Minibinder variants against an archaeal RPC82-related helix-turn-helix protein

Target sequence: MEQLKKITNMDKVTLALLLEEGKARISDIQFHVTLSRRQIRSALTTLVHQEMVIYETSTANYMLI

Starting binder sequence: SSDAMARRLADALARAKALGNVAPELVREAEGLFRKVRMLEYLVAKAKKYPDDEELRKMVKKLEERLPKFKEQFERAIRRLERKVEEPERQ

This is the structural model for those sequences.
Amino acid sequence: MEQLKKITNMDKVTLALLLEEGKARISDIQFHVTLSRRQIRSALTTLVHQEMVIYETSTANYMLI
Amino acid sequence: SSDAMARRLADALARAKALGNVAPELVREAEGLFRKVRMLEYLVAKAKKYPDDEELRKMVKKLEERLPKFKEQFERAIRRLERKVEEPERQ
């Protein structure tokens, strides 16, 4: 039996960022997913830690690297 | 395909490095666009393995419609970079 990997919150947030052409605020990401702000923030924090996303404090934008 | 894009990017990067790291902004733009294409391809493939998530299916459908745009943006960026690293001099 093959082990199927589920779609994660990180996957959905990454897709939302792609829909926003690689740059978005949490509020923009909420438009694309049914995740809570906490779930989105958690996924983004992980993506930043993995160096897949950069956070810009002045604009509150998260950007795909 | 994205493999052809990868080879084209690698060649242009090697030439830019050989010339003293010319056009760093064009390099960053082309690399970014290529990564977006790779991410999209990966997530589309993954979503097809898990067809029971309707939200994911809708998001992937929207992004598949945009994939030609991302590839076109990459084509424009890589052409600009290639011109910078292939032209020996302007006439």
């Amino acid at each position: 039996m093959e082990q199927l990997k589920k779609i994660t919150n990180m996957d959905k947030v990454t897709l939302a960022l792609l829909l926003e052409e690689g740059k978005a605020r949490i509020s923009d990401i909420q438009f694309h997913v049914t995740l809570s702000r906490r779930q989105i923030r958690s996924a983004l924090t992980t993506l930043v830690h993995q160096e897949m996303v950069i956070y810009e404090t002045s604009t509150a934008n998260y950007m795909l690297i | 395909s994205s493999d052809a894009m990868a080879r084209r990017l690698a060649d242009a990067l090697a030439r830019a490095k050989a010339l003293g790291n010319v056009a760093p902004e064009l390099v960053r733009e082309a690399e970014g666009l290529f990564r977006k294409v790779r991410m999209l391809e990966y997530l589309v493939a993954k979503a097809k393995k898990y067809p029971d998530d309707e939200e994911l299916r809708k998001m992937v459908k929207k992004l598949e419609e945009r994939l030609p745009k991302f590839k076109e943006q990459f084509e424009r960026a890589i052409r600009r970079l290639e011109r910078k690293v292939e032209e020996p001099e302007r006439q």

The target was the RNA polymerase III subunit RPC82-related helix-turn-helix domain-containing protein of a Candidatus Bathyarchaeota archaeon, or possibly one domain of it. The 91-residue starting minibinder laid its second and third helices over a largely nonpolar patch formed by target T14, L15, A16, L18 and L19. Around this lay the target's charged D11, K12 and E21, its loop residues L4 to I7, V33 and T34, and its C-terminal L64 and I65.

Every structure and outcome here was computed, and none was measured in an assay. Each variant was made from the best design so far, the incumbent, and compared with it.

1. K62→L made no appreciable difference to the calculation. On helix 3, lysine and leucine both rested against target L19, while binder Y50 lost its contact with target I7. The lysine's aliphatic stem probably already supplied what leucine could offer here. The starting design remained the incumbent.

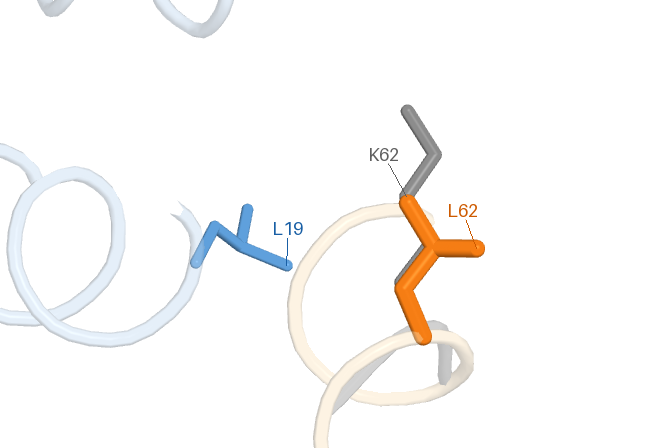
K62→L beside target L19, with the old side chain in gray, the new one in orange and the target residue in blue. In every panel, a dashed line is a polar contact in that particular model; only those that persist from model to model count as bonds in the text.

2. L40→W + K46→F was disfavored by the calculation. On helix 2, L40 had only grazed target L18, whereas K46 had lain against target I7 and D11 and formed a salt bridge with the latter. The variant could not be placed reliably on the target, so its contacts were unknown. Added bulk or the missing charge could have been responsible, but the two mutations were not separated, and neither was kept.

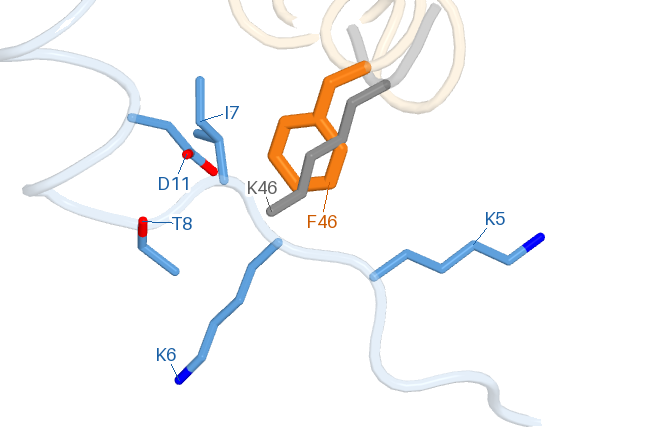
K46→F with target K5, K6, I7, T8 and D11.

3. K49→G was strongly favored, and the variant became the incumbent. K49, at the end of helix 2, had only brushed target L4, and glycine made no lasting contact. Binder K46 stopped packing against target D11 but kept the salt bridge, binder Y50 lost its packing with target K5, and binder D53 lost its salt bridge to target K12. These losses did not explain the gain. Glycine can adopt backbone angles that are costly for other residues, so it may have eased the turn out of the helix.

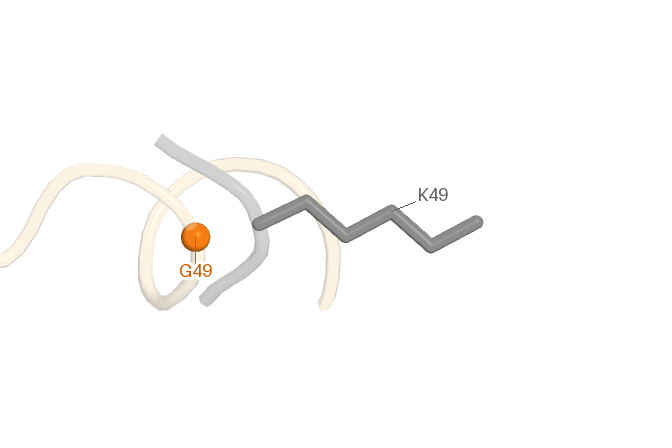
K49→G, with no target residue near enough to be drawn.

4. K46→M was expected to reduce affinity sharply. In the incumbent, the lysine lay along target K5 and I7, donated a hydrogen bond to the backbone of target K6 and paired with target D11. Methionine touched target I7 and D11 but made neither polar interaction. Since the two side chains have similar reach, the loss probably came from removing the charged amino group. K46 was retained.

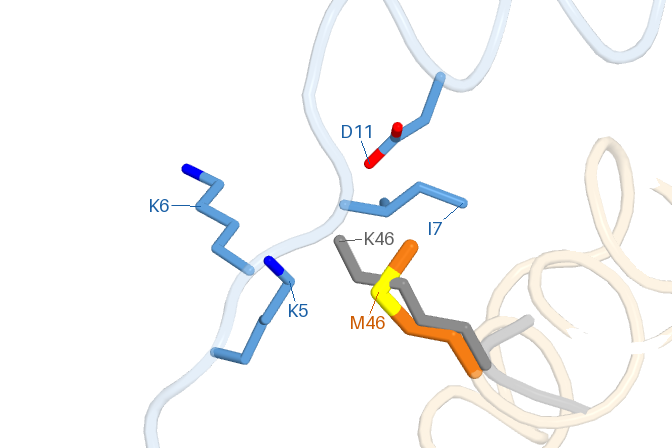
K46→M among target K5, K6, I7 and D11.

5. K36→H + L63→F was expected to hurt, and was set aside. On helix 2, histidine kept the lysine's contact with target L18 and added target L64. On helix 3, phenylalanine met target L15, L18 and L19, as leucine had. Binder E55 gained packing with target K12 and T34, but binder M59 lost target L19 and binder R35 no longer packed against target I65. The larger ring may have shifted how the binder sat, although the cost could not be assigned to either mutation.

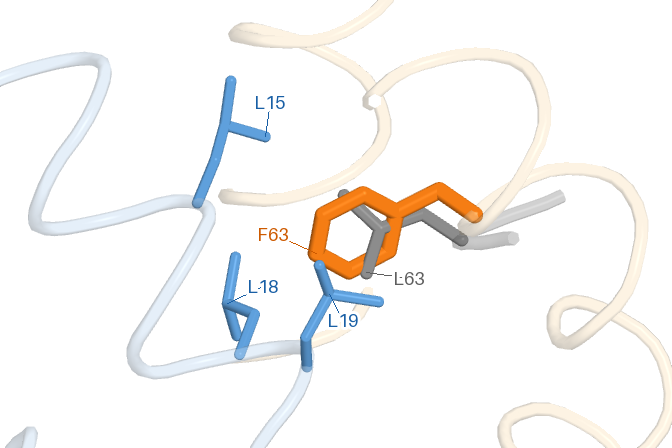
L63→F with target L15, L18 and L19.

6. L63→M was disfavored and was not carried forward. Of the three target leucines that L63 had touched, methionine reached only L15. Binder R35, E55 and M59 lost packing with target I65, V33 and A16, respectively, while binder L40 and E55 picked up target L18 and T34. Changes spread so widely suggested that the longer side chain disturbed the fit of the surrounding helices.

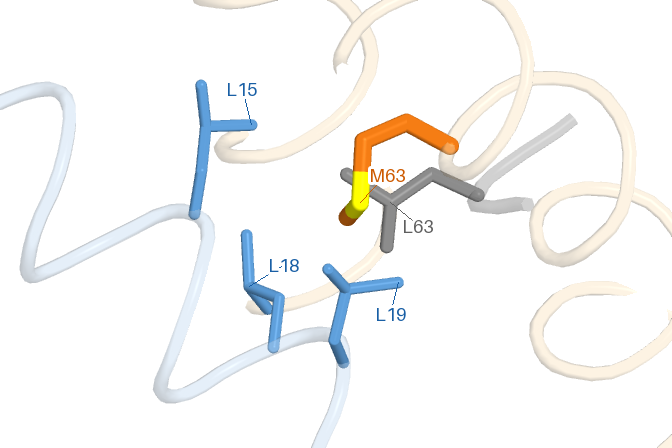
L63→M beside target L15, L18 and L19.

7. L63→Y was expected to hurt considerably. Tyrosine kept contact with target L15 and L19, gave up target L18, and formed hydrogen bonds to the backbone of target L15 and A16. Binder R35 again lost its packing against target I65. Backbone groups in a helix are mostly paired already, so the new bonds probably did little to repay the cost of fitting a large ring and a hydroxyl into a nonpolar patch. The incumbent stood.

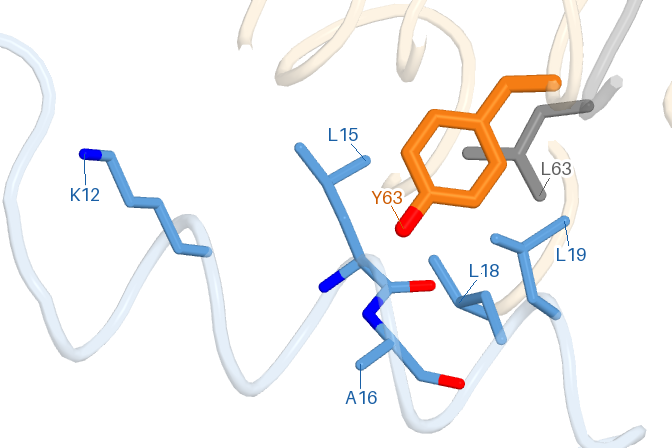
L63→Y with target K12, L15, A16, L18 and L19.

8. R35→W was expected to reduce affinity. The arginine on helix 2 had rested against target I65 and hydrogen-bonded to its backbone, whereas tryptophan found no stable contact with the target. A long, flexible, positively charged donor appeared to suit this end of the target chain better than a rigid aromatic ring. R35 stayed.

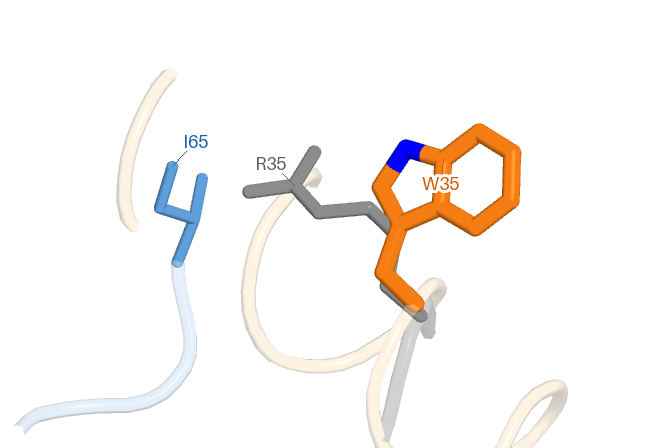
R35→W next to target I65.

9. R66→E was disfavored by the calculation. On helix 3, arginine had touched target L19 and donated a hydrogen bond to its backbone. Glutamate did neither, and it brought a negative charge close to target E21. Repulsion between the two carboxylates was a plausible cause, and a new contact between binder L40 and target L18 did not compensate. The mutation was dropped.

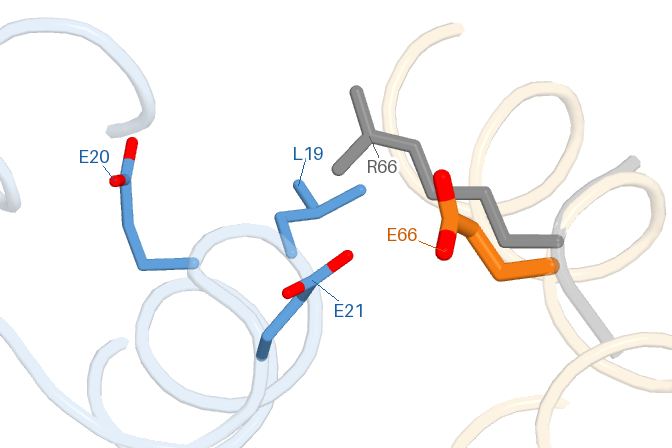
R66→E with target L19, E20 and E21.

10. K46→I was expected to hurt. Isoleucine preserved the packing against target K5 and I7, but lacked the salt bridge to target D11 and the hydrogen bond to the backbone of target K6. Binder Y50 also stopped packing against target K6. As with methionine, nonpolar contact alone seemed unable to replace lysine's polar tip, and the incumbent was unchanged.

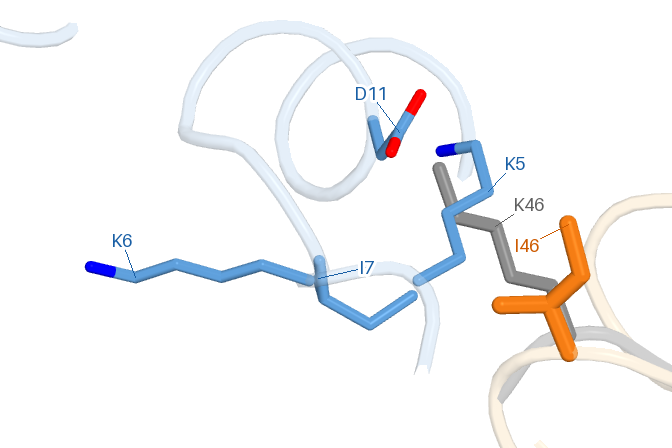
K46→I among target K5, K6, I7 and D11.

11. E55→T + R66→I was expected to enhance affinity, and both mutations entered the incumbent. At the start of helix 3, E55 had formed a salt bridge with target K12, touched target V33 and hydrogen-bonded to target T34, whereas threonine simply lay against that T34. Isoleucine lost the arginine's backbone hydrogen bond and only skimmed target L18 and L19. Elsewhere, binder L40 and K46 gained packing with target L18 and D11, respectively, and binder Y50 exchanged hydrogen bonds to the backbone of target K5 and K6 for one to that of target I7. Exposed polar bonds compete with water and may have been worth less than this adjusted fit. Neither mutation could be credited alone.

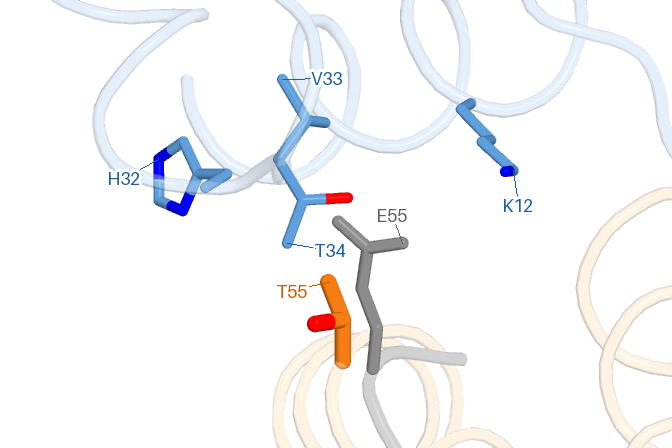
E55→T with target K12, H32, V33 and T34.

12. M59→Q was disfavored. From helix 3, methionine had spanned target L15, A16, L19 and V33. Glutamine kept only the two leucines and added a hydrogen bond to the backbone of target H32, while binder K36 and T55 lost target L18 and T34, respectively. A polar amide was probably a poor match for this nonpolar surface, even with a bonding partner. M59 was kept.

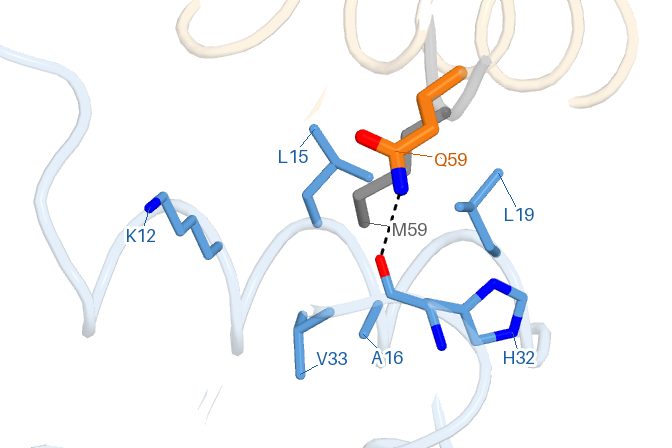
M59→Q with target K12, L15, A16, L19, H32 and V33.

13. L63→G was expected to help, and the variant became the incumbent. Leucine had contacted target L15, L18 and L19, whereas glycine scarcely reached the last of these. In exchange, binder L56 gained contact with target K12 and binder F70 with target L18. These two binder residues lie about two turns to either side of position 63, so removing the side chain may have let helix 3 settle closer along its length.

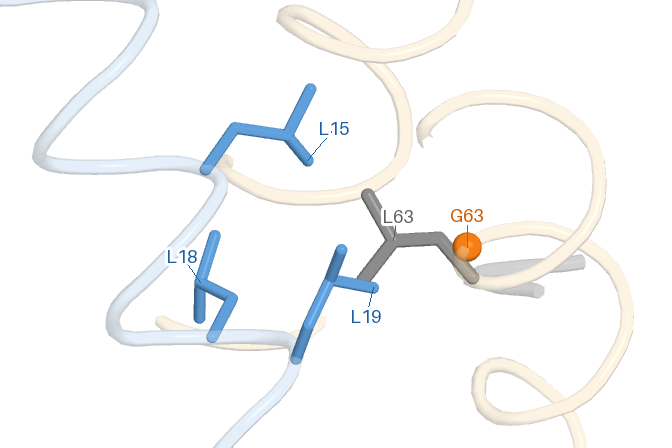
L63→G beside target L15, L18 and L19.

14. G63→M was strongly disfavored by the calculation. Methionine restored direct packing against target L15, L18 and L19, but binder T55, K69 and F70 lost theirs with target V33, E21 and L18, respectively. Losses on both sides of the mutation fitted the idea that a side chain here propped helix 3 away from the target. G63 stayed.

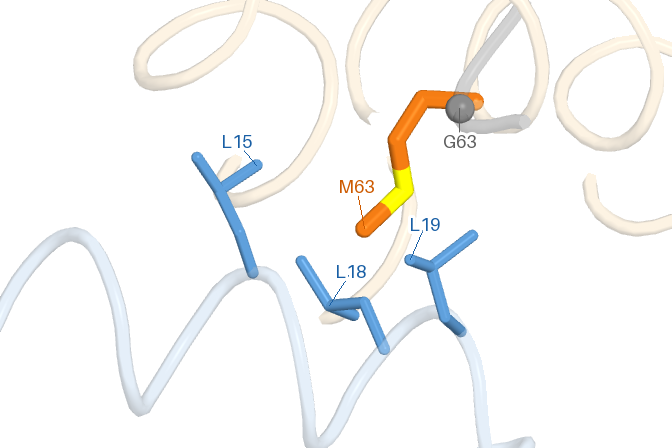
G63→M with target L15, L18 and L19.

15. K36→D left the expected affinity about the same and was not adopted. Aspartate lay against target L18 as lysine had, and binder F70 lost a contact with target E21. Tolerance of a charge reversal suggested that the charge at position 36 mattered little.

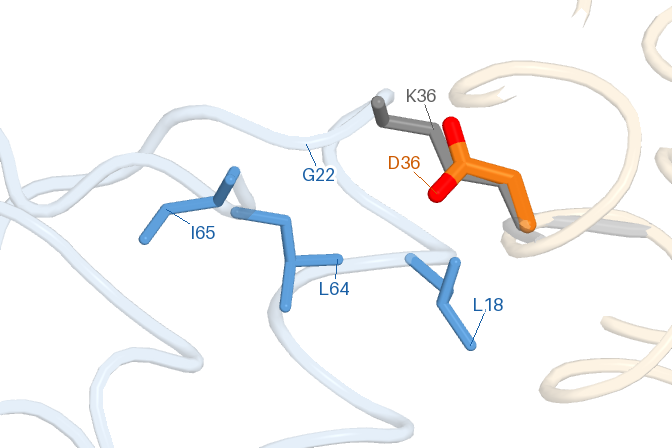
K36→D with target L18, G22, L64 and I65.

16. G63→I was expected to reduce affinity greatly, and glycine was retained. Isoleucine touched only target L15, and binder T55 lost target V33. Binder Y50 left target I7 for contacts with target L4, K5 and K6. The branched side chain probably acted as a wedge, with effects reaching the binder's loop.

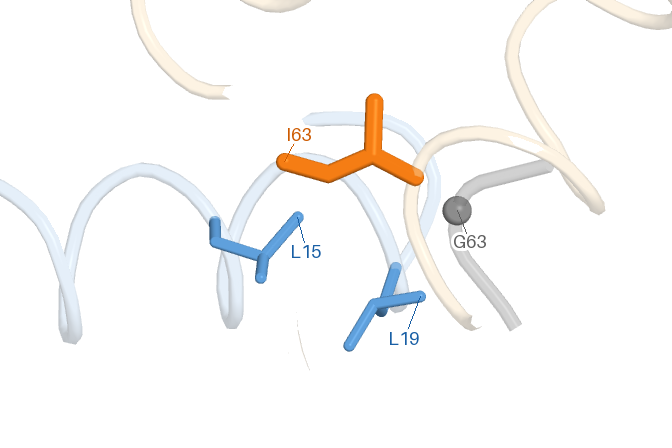
G63→I beside target L15 and L19.

17. K36→R was neutral in the calculation. Arginine kept the contact with target L18 and added a hydrogen bond to the backbone of target E21. That bond brought no evident benefit, perhaps because holding a flexible side chain still cost as much as it returned. The incumbent kept K36.

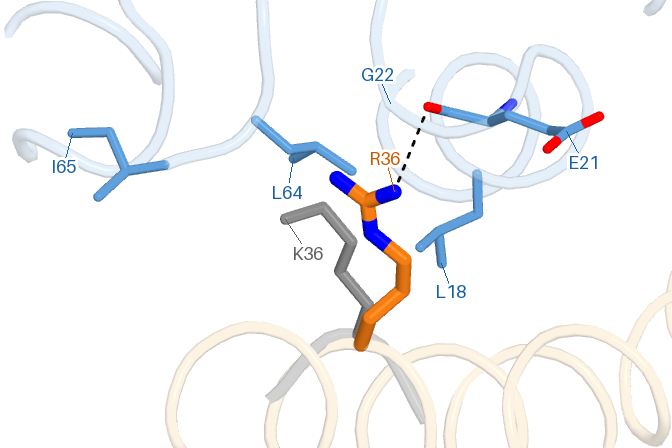
K36→R with target L18, E21, G22, L64 and I65.

18. V44→M was expected neither to help nor to hurt, and was not kept. On helix 2, valine had made only glancing contact with target L15, and methionine made none that persisted, although binder K46 gained target L4. Position 44 appeared to lie just outside the binding face.

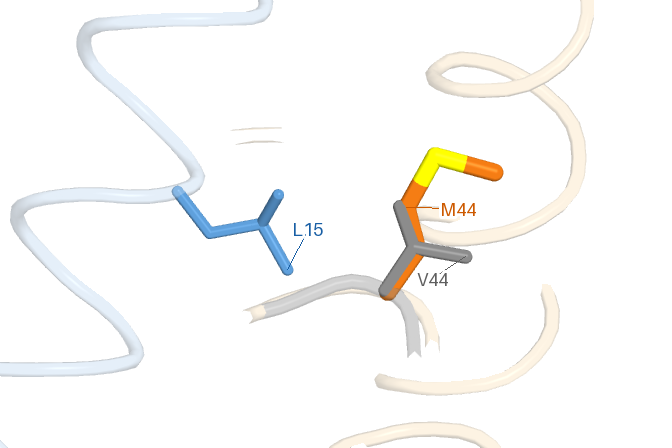
V44→M near target L15.

The best design overall was variant 13, which carried K49→G + E55→T + L63→G + R66→I. The calculation strongly favored it over the start, and its interface was predicted with confidence.

Final binder sequence: SSDAMARRLADALARAKALGNVAPELVREAEGLFRKVRMLEYLVAKAKGYPDDETLRKMVKKGEEILPKFKEQFERAIRRLERKVEEPERQ

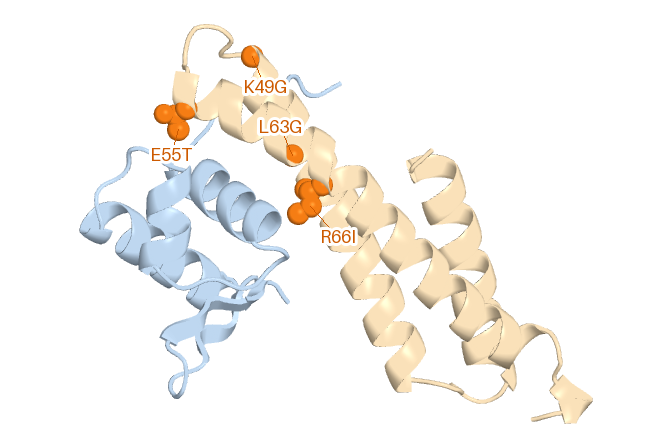
The whole final complex, with the target in pale blue, the binder in pale orange and the side chains that differ from the start as orange spheres.

The predictions favored a binder that fitted closely over the nonpolar patch around target L15, L18 and L19. Binder M39, L40 and L43 covered it from helix 2, and M59, I66 and F70 from helix 3, with methionine preferred to polar glutamine at position 59. Two basic binder residues appeared to anchor the edges: K46, paired with target D11 and the backbone of target K6, and R35, bonded to the backbone of target I65. Binder Y50 and L56 met target I7, though neither was varied.

Glycine was favored at binder position 49, beside the loop, and at position 63, where leaving room seemed more useful than adding direct contact. T55 and I66 were favored as a pair, while binder positions 36, 44 and 62 tolerated the substitutions tried. The predictions argued against nonpolar replacements for K46, tryptophan at 35, glutamate at 66 near target E21, and bulky side chains at 63.